Swaps in a minibinder against HxsD

The target was the His-Xaa-Ser system protein HxsD from Mucilaginibacter sp. OK283: MNKEEKIYELSGIVLRYLTKKITENLRRLYMDVDFQENNIILTAYFETEPSCIELDLLDDIVTNSMVAIADFSVEARVKLFEDFRYDEKHDDLIFAFFDETEYDYDL

The starting binder, and first baseline, was: MSIAELFNGLLEVVDEALRRPDVQYMRIEGRKEEGFSIVTLFIRKSNGDEVEVEIEVDDDESIDDAVDRFRDEVEEVLNS

Predicted complex (target, then binder):
Amino acid sequence: MNKEEKIYELSGIVLRYLTKKITENLRRLYMDVDFQENNIILTAYFETEPSCIELDLLDDIVTNSMVAIADFSVEARVKLFEDFRYDEKHDDLIFAFFDETEYDYDL
Amino acid sequence: MSIAELFNGLLEVVDEALRRPDVQYMRIEGRKEEGFSIVTLFIRKSNGDEVEVEIEVDDDESIDDAVDRFRDEVEEVLNS
Repeated sequence: MNKEEKIYELSGIVLRYLTKKITENLRRLYMDVDFQENNIILTAYFETEPSCIELDLLDDIVTNSMVAIADFSVEARVKLFEDFRYDEKHDDLIFAFFDETEYDYDL
Repeated sequence: MSIAELFNGLLEVVDEALRRPDVQYMRIEGRKEEGFSIVTLFIRKSNGDEVEVEIEVDDDESIDDAVDRFRDEVEEVLNS
């Protein structure tokens, strides 16, 4: 299995654990895979500083994904959407929410 | 309607679809427009085919109705 196909497999597993974990504050969830260290980084961009509940929900995604993904560790990073740059490169985009202020972004 | 509640309902359909052996990968995106929301599900099937499902949900539409429509469209695309 090549790296791209493995990334698809891992993304699908993570995506399954998003149900009931989304709040209106979550704008992006990216996945990056380090195949040398067998580590997955889930980067979550929030509109405003996430609440304790939102951090618990993200931790649930990480924990459930790590249980399902035997050979990889999974960790999360939290960022604010004000720091987001549209030229960032990530292995996959699992979830995105585009609001009215981003109307022209997807040209 | 809460966009978060909409996504969480639609993600139940996504979880159901991801259990199928003919589905390799999915990605979900939402976009808020004036008075409605657009949700797009991108699907890569195990045979390499790529399909997408898009629904438009009015702000005053029942989430249950939107989820039912979404499930029907996803099943139609995957069973075709």

All structures and binding effects described here were predicted by a model, and none was measured in a laboratory.

1. Swapping binder Glu12 to Gln, Arg19 to Trp and Gly30 to Trp gave a mutant that ranked worse, so the baseline stayed. Trp30, in the first strand, kept the backbone hydrogen bonds to target Ala96 and Phe98 and added contact with target Phe97. Helix residue Gln12 and loop residue Trp19 offered little, and binder Leu11 lost target Ile22. No single swap could be blamed.

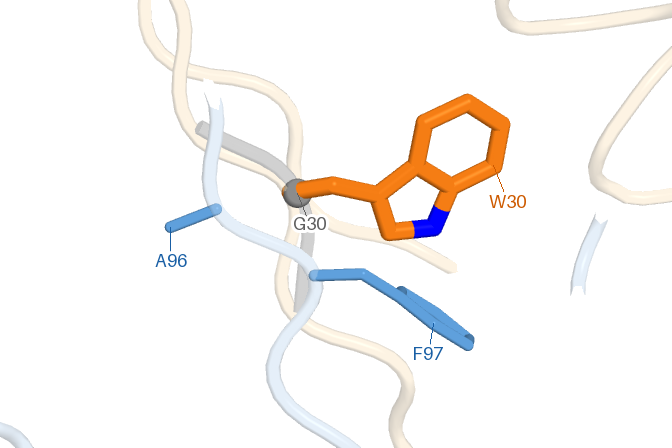
Gly30 to Trp near target Ala96 and Phe97, with the old residue gray, the new orange and the target's residues blue. Here and below, any dashes link polar atoms that lie close in one sampled model; the text follows the consensus of the predictions, so the two can differ.

2. Asn8 to Ile, alone in the binder's first helix, was computed to be unfavorable and was dropped. Asn8 had hydrogen-bonded to target Thr19 and to the backbone of target Lys20 and Ile22, whereas Ile8 merely rested against Lys20. A hydrocarbon side chain cannot satisfy the polar backbone of this target loop, which probably explained the decline.

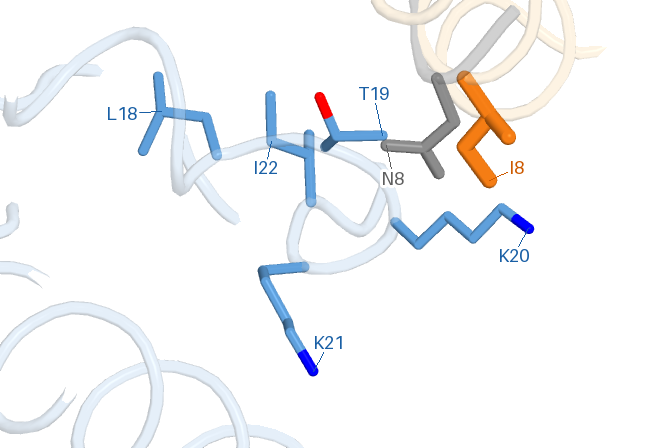
Asn8 to Ile beside target Thr19, Lys20 and Ile22.

3. With Arg31 to Glu in its first strand, the binder ranked better, and this mutant became the baseline. Both side chains lay against target Phe98, but Glu31 also brought a negative charge near target Glu100, which would normally repel it. Neighboring binder Lys32 gained contact with target Asp99, yet the contacts did not clearly explain the improvement.

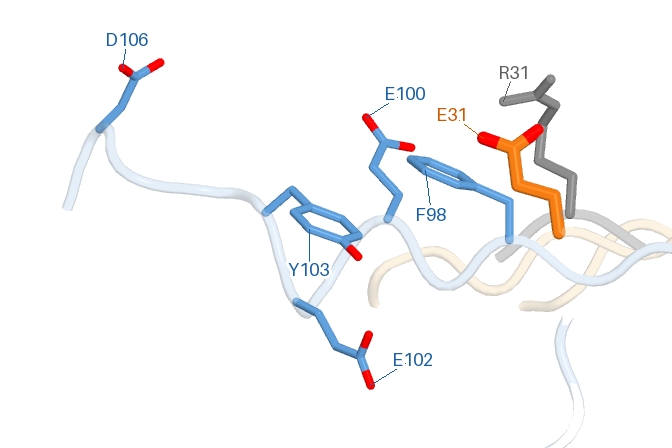
Arg31 to Glu near target Phe98 and Glu100.

4. Phe7 to Leu, Gly9 to Ala and Glu33 to Leu made the binder more likely to bind, by the model, and all were kept. In the helix, Leu7 held target Ile22 and Phe95 while releasing Phe97. Ala9 had no lasting target contact, though alanine suits helices better than glycine. In the strand, Leu33 removed a negative charge beside target Glu100. Any of these may have helped.

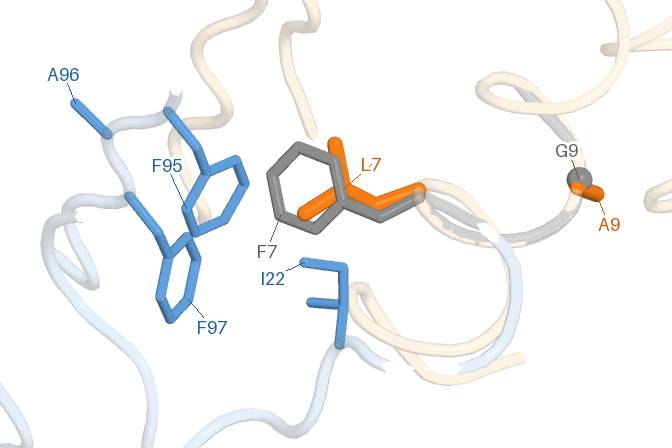
Phe7 to Leu and Gly9 to Ala, with target Ile22, Phe95 and Phe97.

5. The binder mutant carrying Arg19 to His and Ile28 to Asn ranked far worse and was set aside. His19 eased a like-charge pairing with target Arg16, and Asn28 preserved the strand's backbone bond to target Ala96, although binder Asn8 lost its bond to target Thr19. So large a drop was not obvious from these contacts; perhaps polar Asn28 disturbed hydrophobic packing.

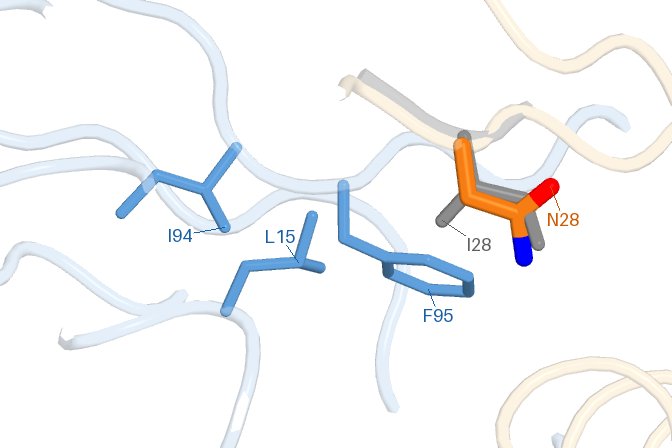
Ile28 to Asn near target Leu15, Ile94 and Phe95.

6. Together, Ala4 to Asp, Leu11 to Glu, Leu18 to Tyr and Glu29 to Arg were computed to be highly unfavorable and were discarded. The model could not place this binder reliably. Previously, binder Ala4 had touched target Thr23, binder Leu11 target Leu18, Thr19 and Ile22, binder Leu18 target Leu15 and Arg16, and binder Glu29 target Ala96. Burying a charge at position 11 was one plausible cause.

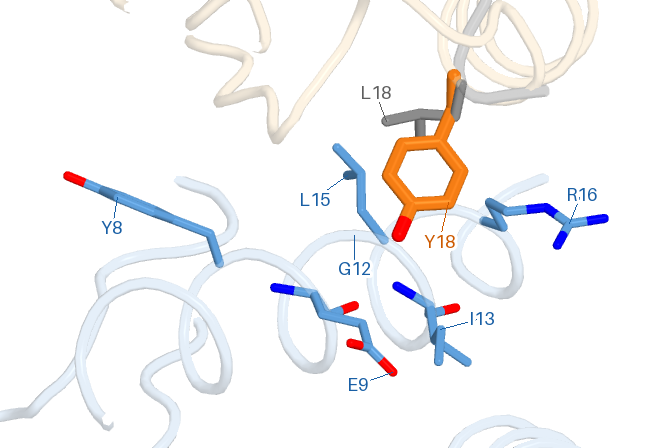
Binder Leu18 to Tyr, overlaid on the baseline's pose, near target Gly12, Leu15 and Arg16.

7. After Asn8 to Asp, Glu12 to Ile and Leu18 to Ala, the binder was much less likely to bind, by the model, and the baseline stood. Asp8 kept a bond to the backbone of target Lys20 but lost those to target Thr19, Lys21 and Ile22, possibly because its side chain cannot donate hydrogen bonds. Ile12 found no stable partner, and the shorter Ala18 gave up target Leu15 and Arg16.

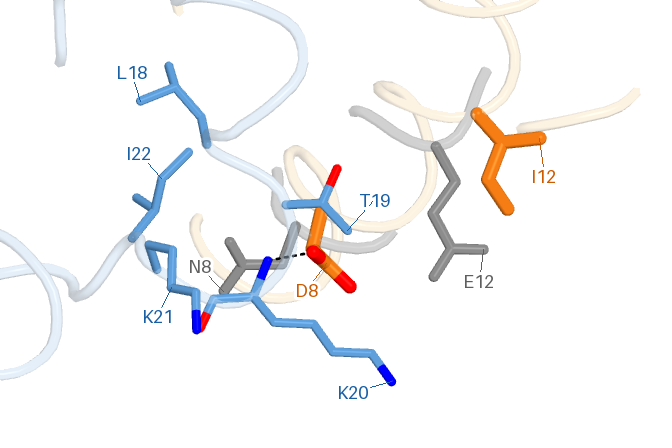
Asn8 to Asp and Glu12 to Ile along the target loop from Leu18 to Ile22.

8. The binder loop swaps Met1 to Pro and Glu34 to Pro ranked better and entered the baseline. Position 1 made no regular target contact in either form. Pro34 settled against target Thr101, which Glu34 had only grazed, and binder Glu29 and Glu31 met target Phe98. Proline may have stiffened the loop while removing a charge near an acidic stretch of the target.

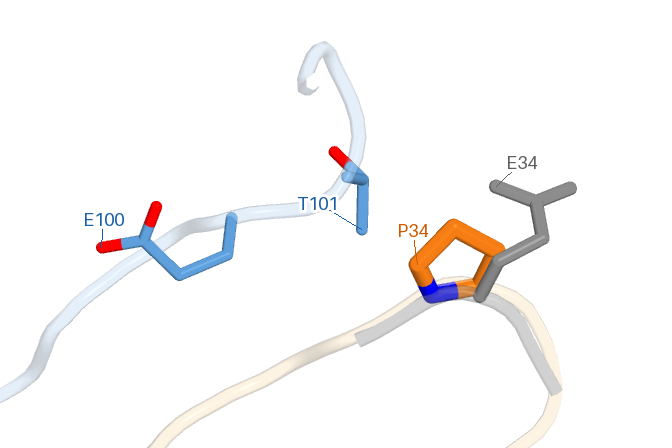
Glu34 to Pro beside target Glu100 and Thr101.

9. Pairing Ala4 to Glu with Glu29 to Lys was computed to be strongly unfavorable, and neither was kept. In the binder's helix, Glu4 still touched target Thr23 but sat near target Glu24, where repulsion was plausible. In its strand, Lys29 retained target Phe98 and lost Ala96. Binder Tyr25 also parted from target Ser11 and Asp92.

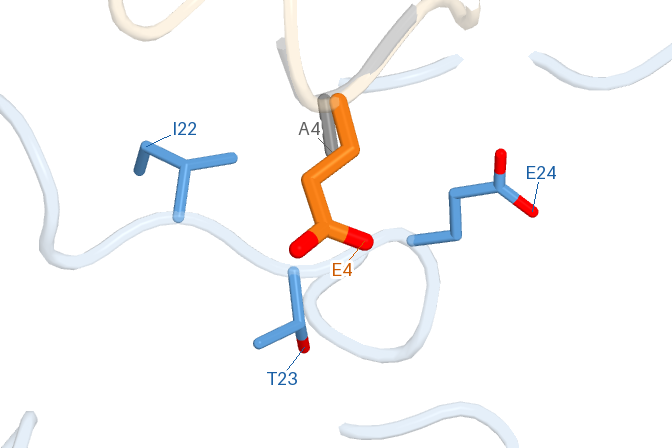
Ala4 to Glu near target Ile22, Thr23 and Glu24.

10. A binder with Glu12 to Arg, Asp15 to Glu and Arg27 to Glu ranked worse, leaving the baseline in place. Helix residue Asp15 had formed a salt bridge with target Arg16, which the longer Glu15 failed to keep, suggesting that geometry mattered as well as charge. Arg12 only brushed target Thr19, and strand residue Glu27 still lay against target Leu93.

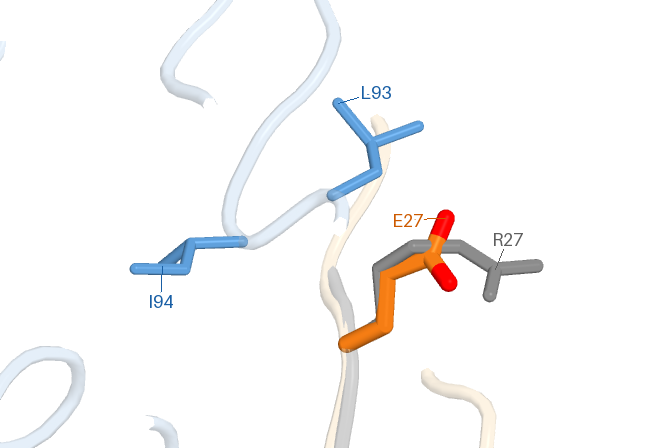
Arg27 to Glu beside target Leu93 and Ile94.

11. Ser2 to Lys, Asp22 to Ser, Tyr25 to Leu and Val51 to Ala were jointly computed to be favorable and formed the new baseline. Binder Tyr25 had touched target Tyr8 and Ser11 and hydrogen-bonded to target Asp92 and Leu93. Leu25 instead lay against target Leu15 and Arg16, perhaps a better nonpolar fit. Binder Ile3 also gained a backbone bond to target Glu24. The other swapped residues made little or no target contact, although indirect contributions remained possible.

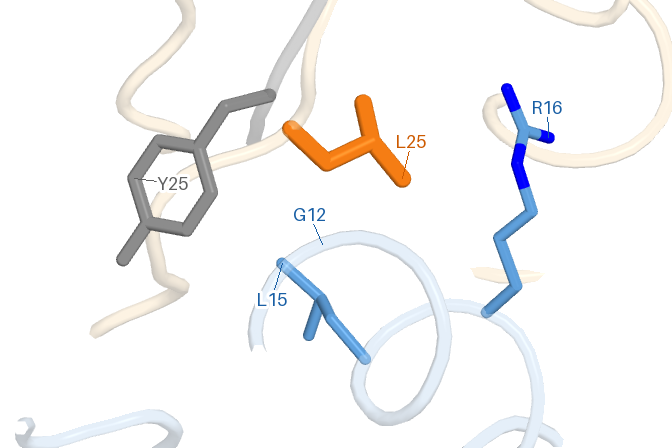
Tyr25 to Leu, with the old binder overlaid on the new pose, near target Gly12, Leu15 and Arg16.

12. In the binder's first strand, Leu25 to Phe with Glu29 to Tyr ranked far worse and was not retained. Phe25 left target Leu15 and Arg16 for Tyr8, while Tyr29 traded target Phe98 for Ala96. Binder Ile3 and Ala4 also lost contacts with target Glu24, so the bulky rings may have shifted how the binder sat.

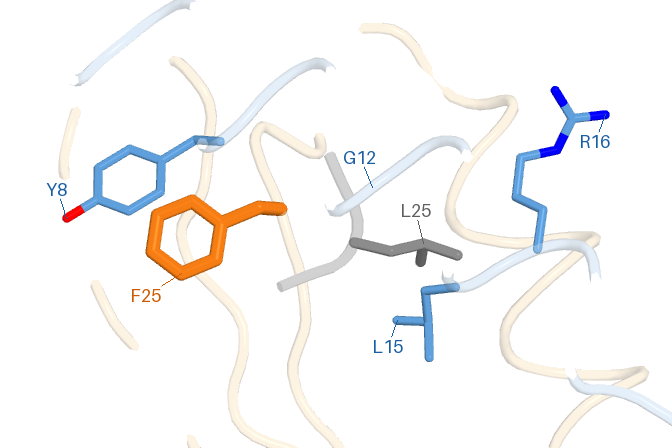
Leu25 to Phe among target Tyr8, Leu15 and Arg16.

13. By the model, Ala4 to Gln, Arg27 to Asn and Glu31 to Pro left the binder far less likely to bind, and they were dropped. Gln4 kept target Thr23 but lost Ile22 and Glu24, as though too large for the site. Asn27 lost target Leu93, and Pro31 lost target Glu100. Proline, which lacks a backbone NH, may also have strained the strand.

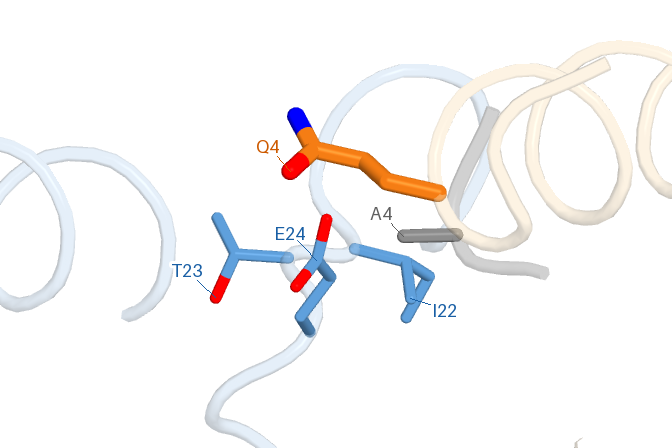
Ala4 to Gln beside target Ile22, Thr23 and Glu24.

14. Combining binder Ala4 to Lys and Leu18 to Gln ranked far worse, so the baseline held. Lys4 touched target Thr23 and Glu24 but lost target Ile22 and the backbone bond to Glu24, and binder Asn8 loosened its hold on the same loop. Gln18 hydrogen-bonded to target Gly12 and Arg16. Even a charge complementary to Glu24 seemed not to offset added bulk at position 4, though that swap was not isolated.

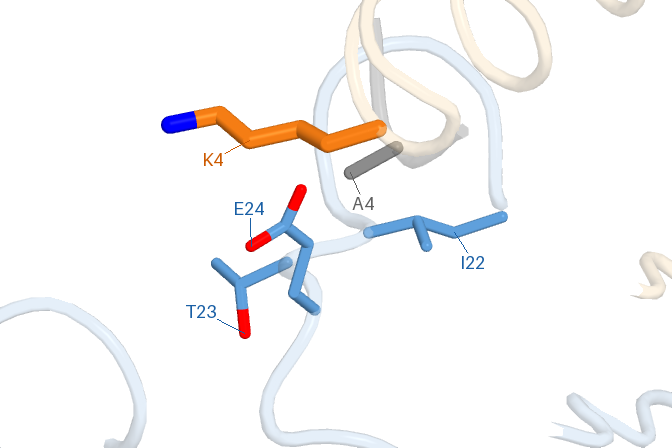
Ala4 to Lys with target Ile22, Thr23 and Glu24.

15. Binder swaps Leu11 to Tyr and Leu33 to Ser were computed to be very unfavorable and were rejected. Tyr11 touched target Leu18 and Thr19 as leucine had, and position 33 stayed at the fringe of target Glu100 and Thr101. However, binder Ile3, Ala4 and Asn8 each lost a contact with the target loop, suggesting that the larger ring displaced the helix.

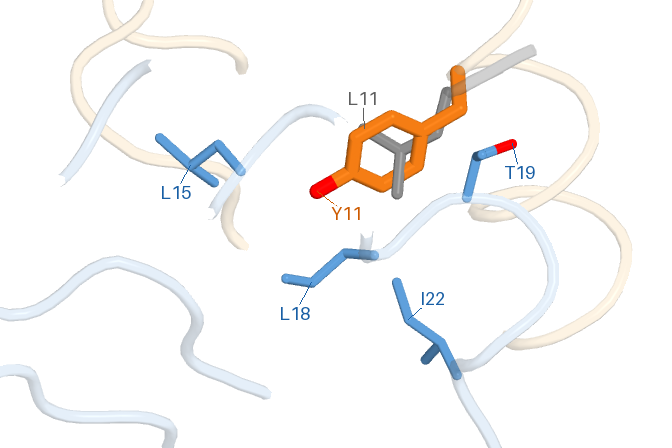
Leu11 to Tyr among target Leu15, Leu18, Thr19 and Ile22.

16. With Leu25 to Tyr and Glu31 to Gly, the binder ranked worse, and neither swap was adopted. Tyr25 returned to target Tyr8, Ser11 and Asp92, while Gly31 had no side chain to lay against target Phe98 and Glu100. As in the Phe25 mutant, binder Ile3 and Ala4 lost contacts with target Glu24, consistent with a ring at position 25 altering the pose.

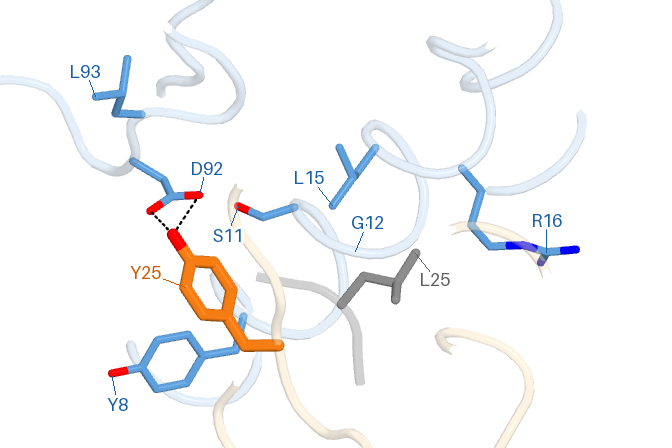
Leu25 to Tyr near target Tyr8, Ser11, Leu15, Arg16 and Asp92.

The best design was mutant 11, which ranked far better than the start and had a confidently predicted interface. It carried Met1 to Pro, Ser2 to Lys, Phe7 to Leu, Gly9 to Ala, Asp22 to Ser, Tyr25 to Leu, Arg31 to Glu, Glu33 to Leu, Glu34 to Pro and Val51 to Ala.

Its sequence was: PKIAELLNALLEVVDEALRRPSVQLMRIEGEKLPGFSIVTLFIRKSNGDEAEVEIEVDDDESIDDAVDRFRDEVEEVLNS

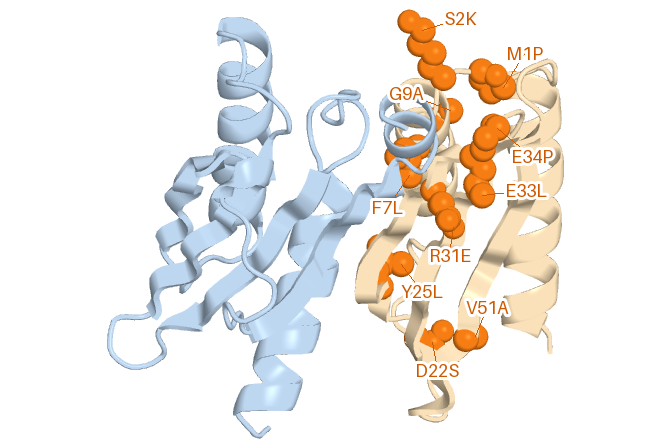
The whole final complex, with the target pale blue, the binder pale orange and side chains that differ from the start as orange spheres.

The predictions favored a binder that held HxsD with a helix and a strand. Against the target loop from Leu18 to Glu24, the preferred helix offered small Ala4, aliphatic Leu7 and Leu11, and the hydrogen-bonding amide of Asn8. Its acidic Glu12 and Asp15 paired with target Lys20 and Arg16. The binder's strand bonded through the backbone of Ile28, Gly30 and Lys32 to target Ile94, Ala96, Phe98 and Glu100, and did best with nonaromatic Leu25, acidic Glu31 and a following Pro34.

The predictions disfavored replacing binder Asn8. With less certainty, because these swaps came in groups, they also disfavored larger residues at binder position 4, charge or a ring at 11, loss of leucine at 18, rings at 25 and a polar residue at 28.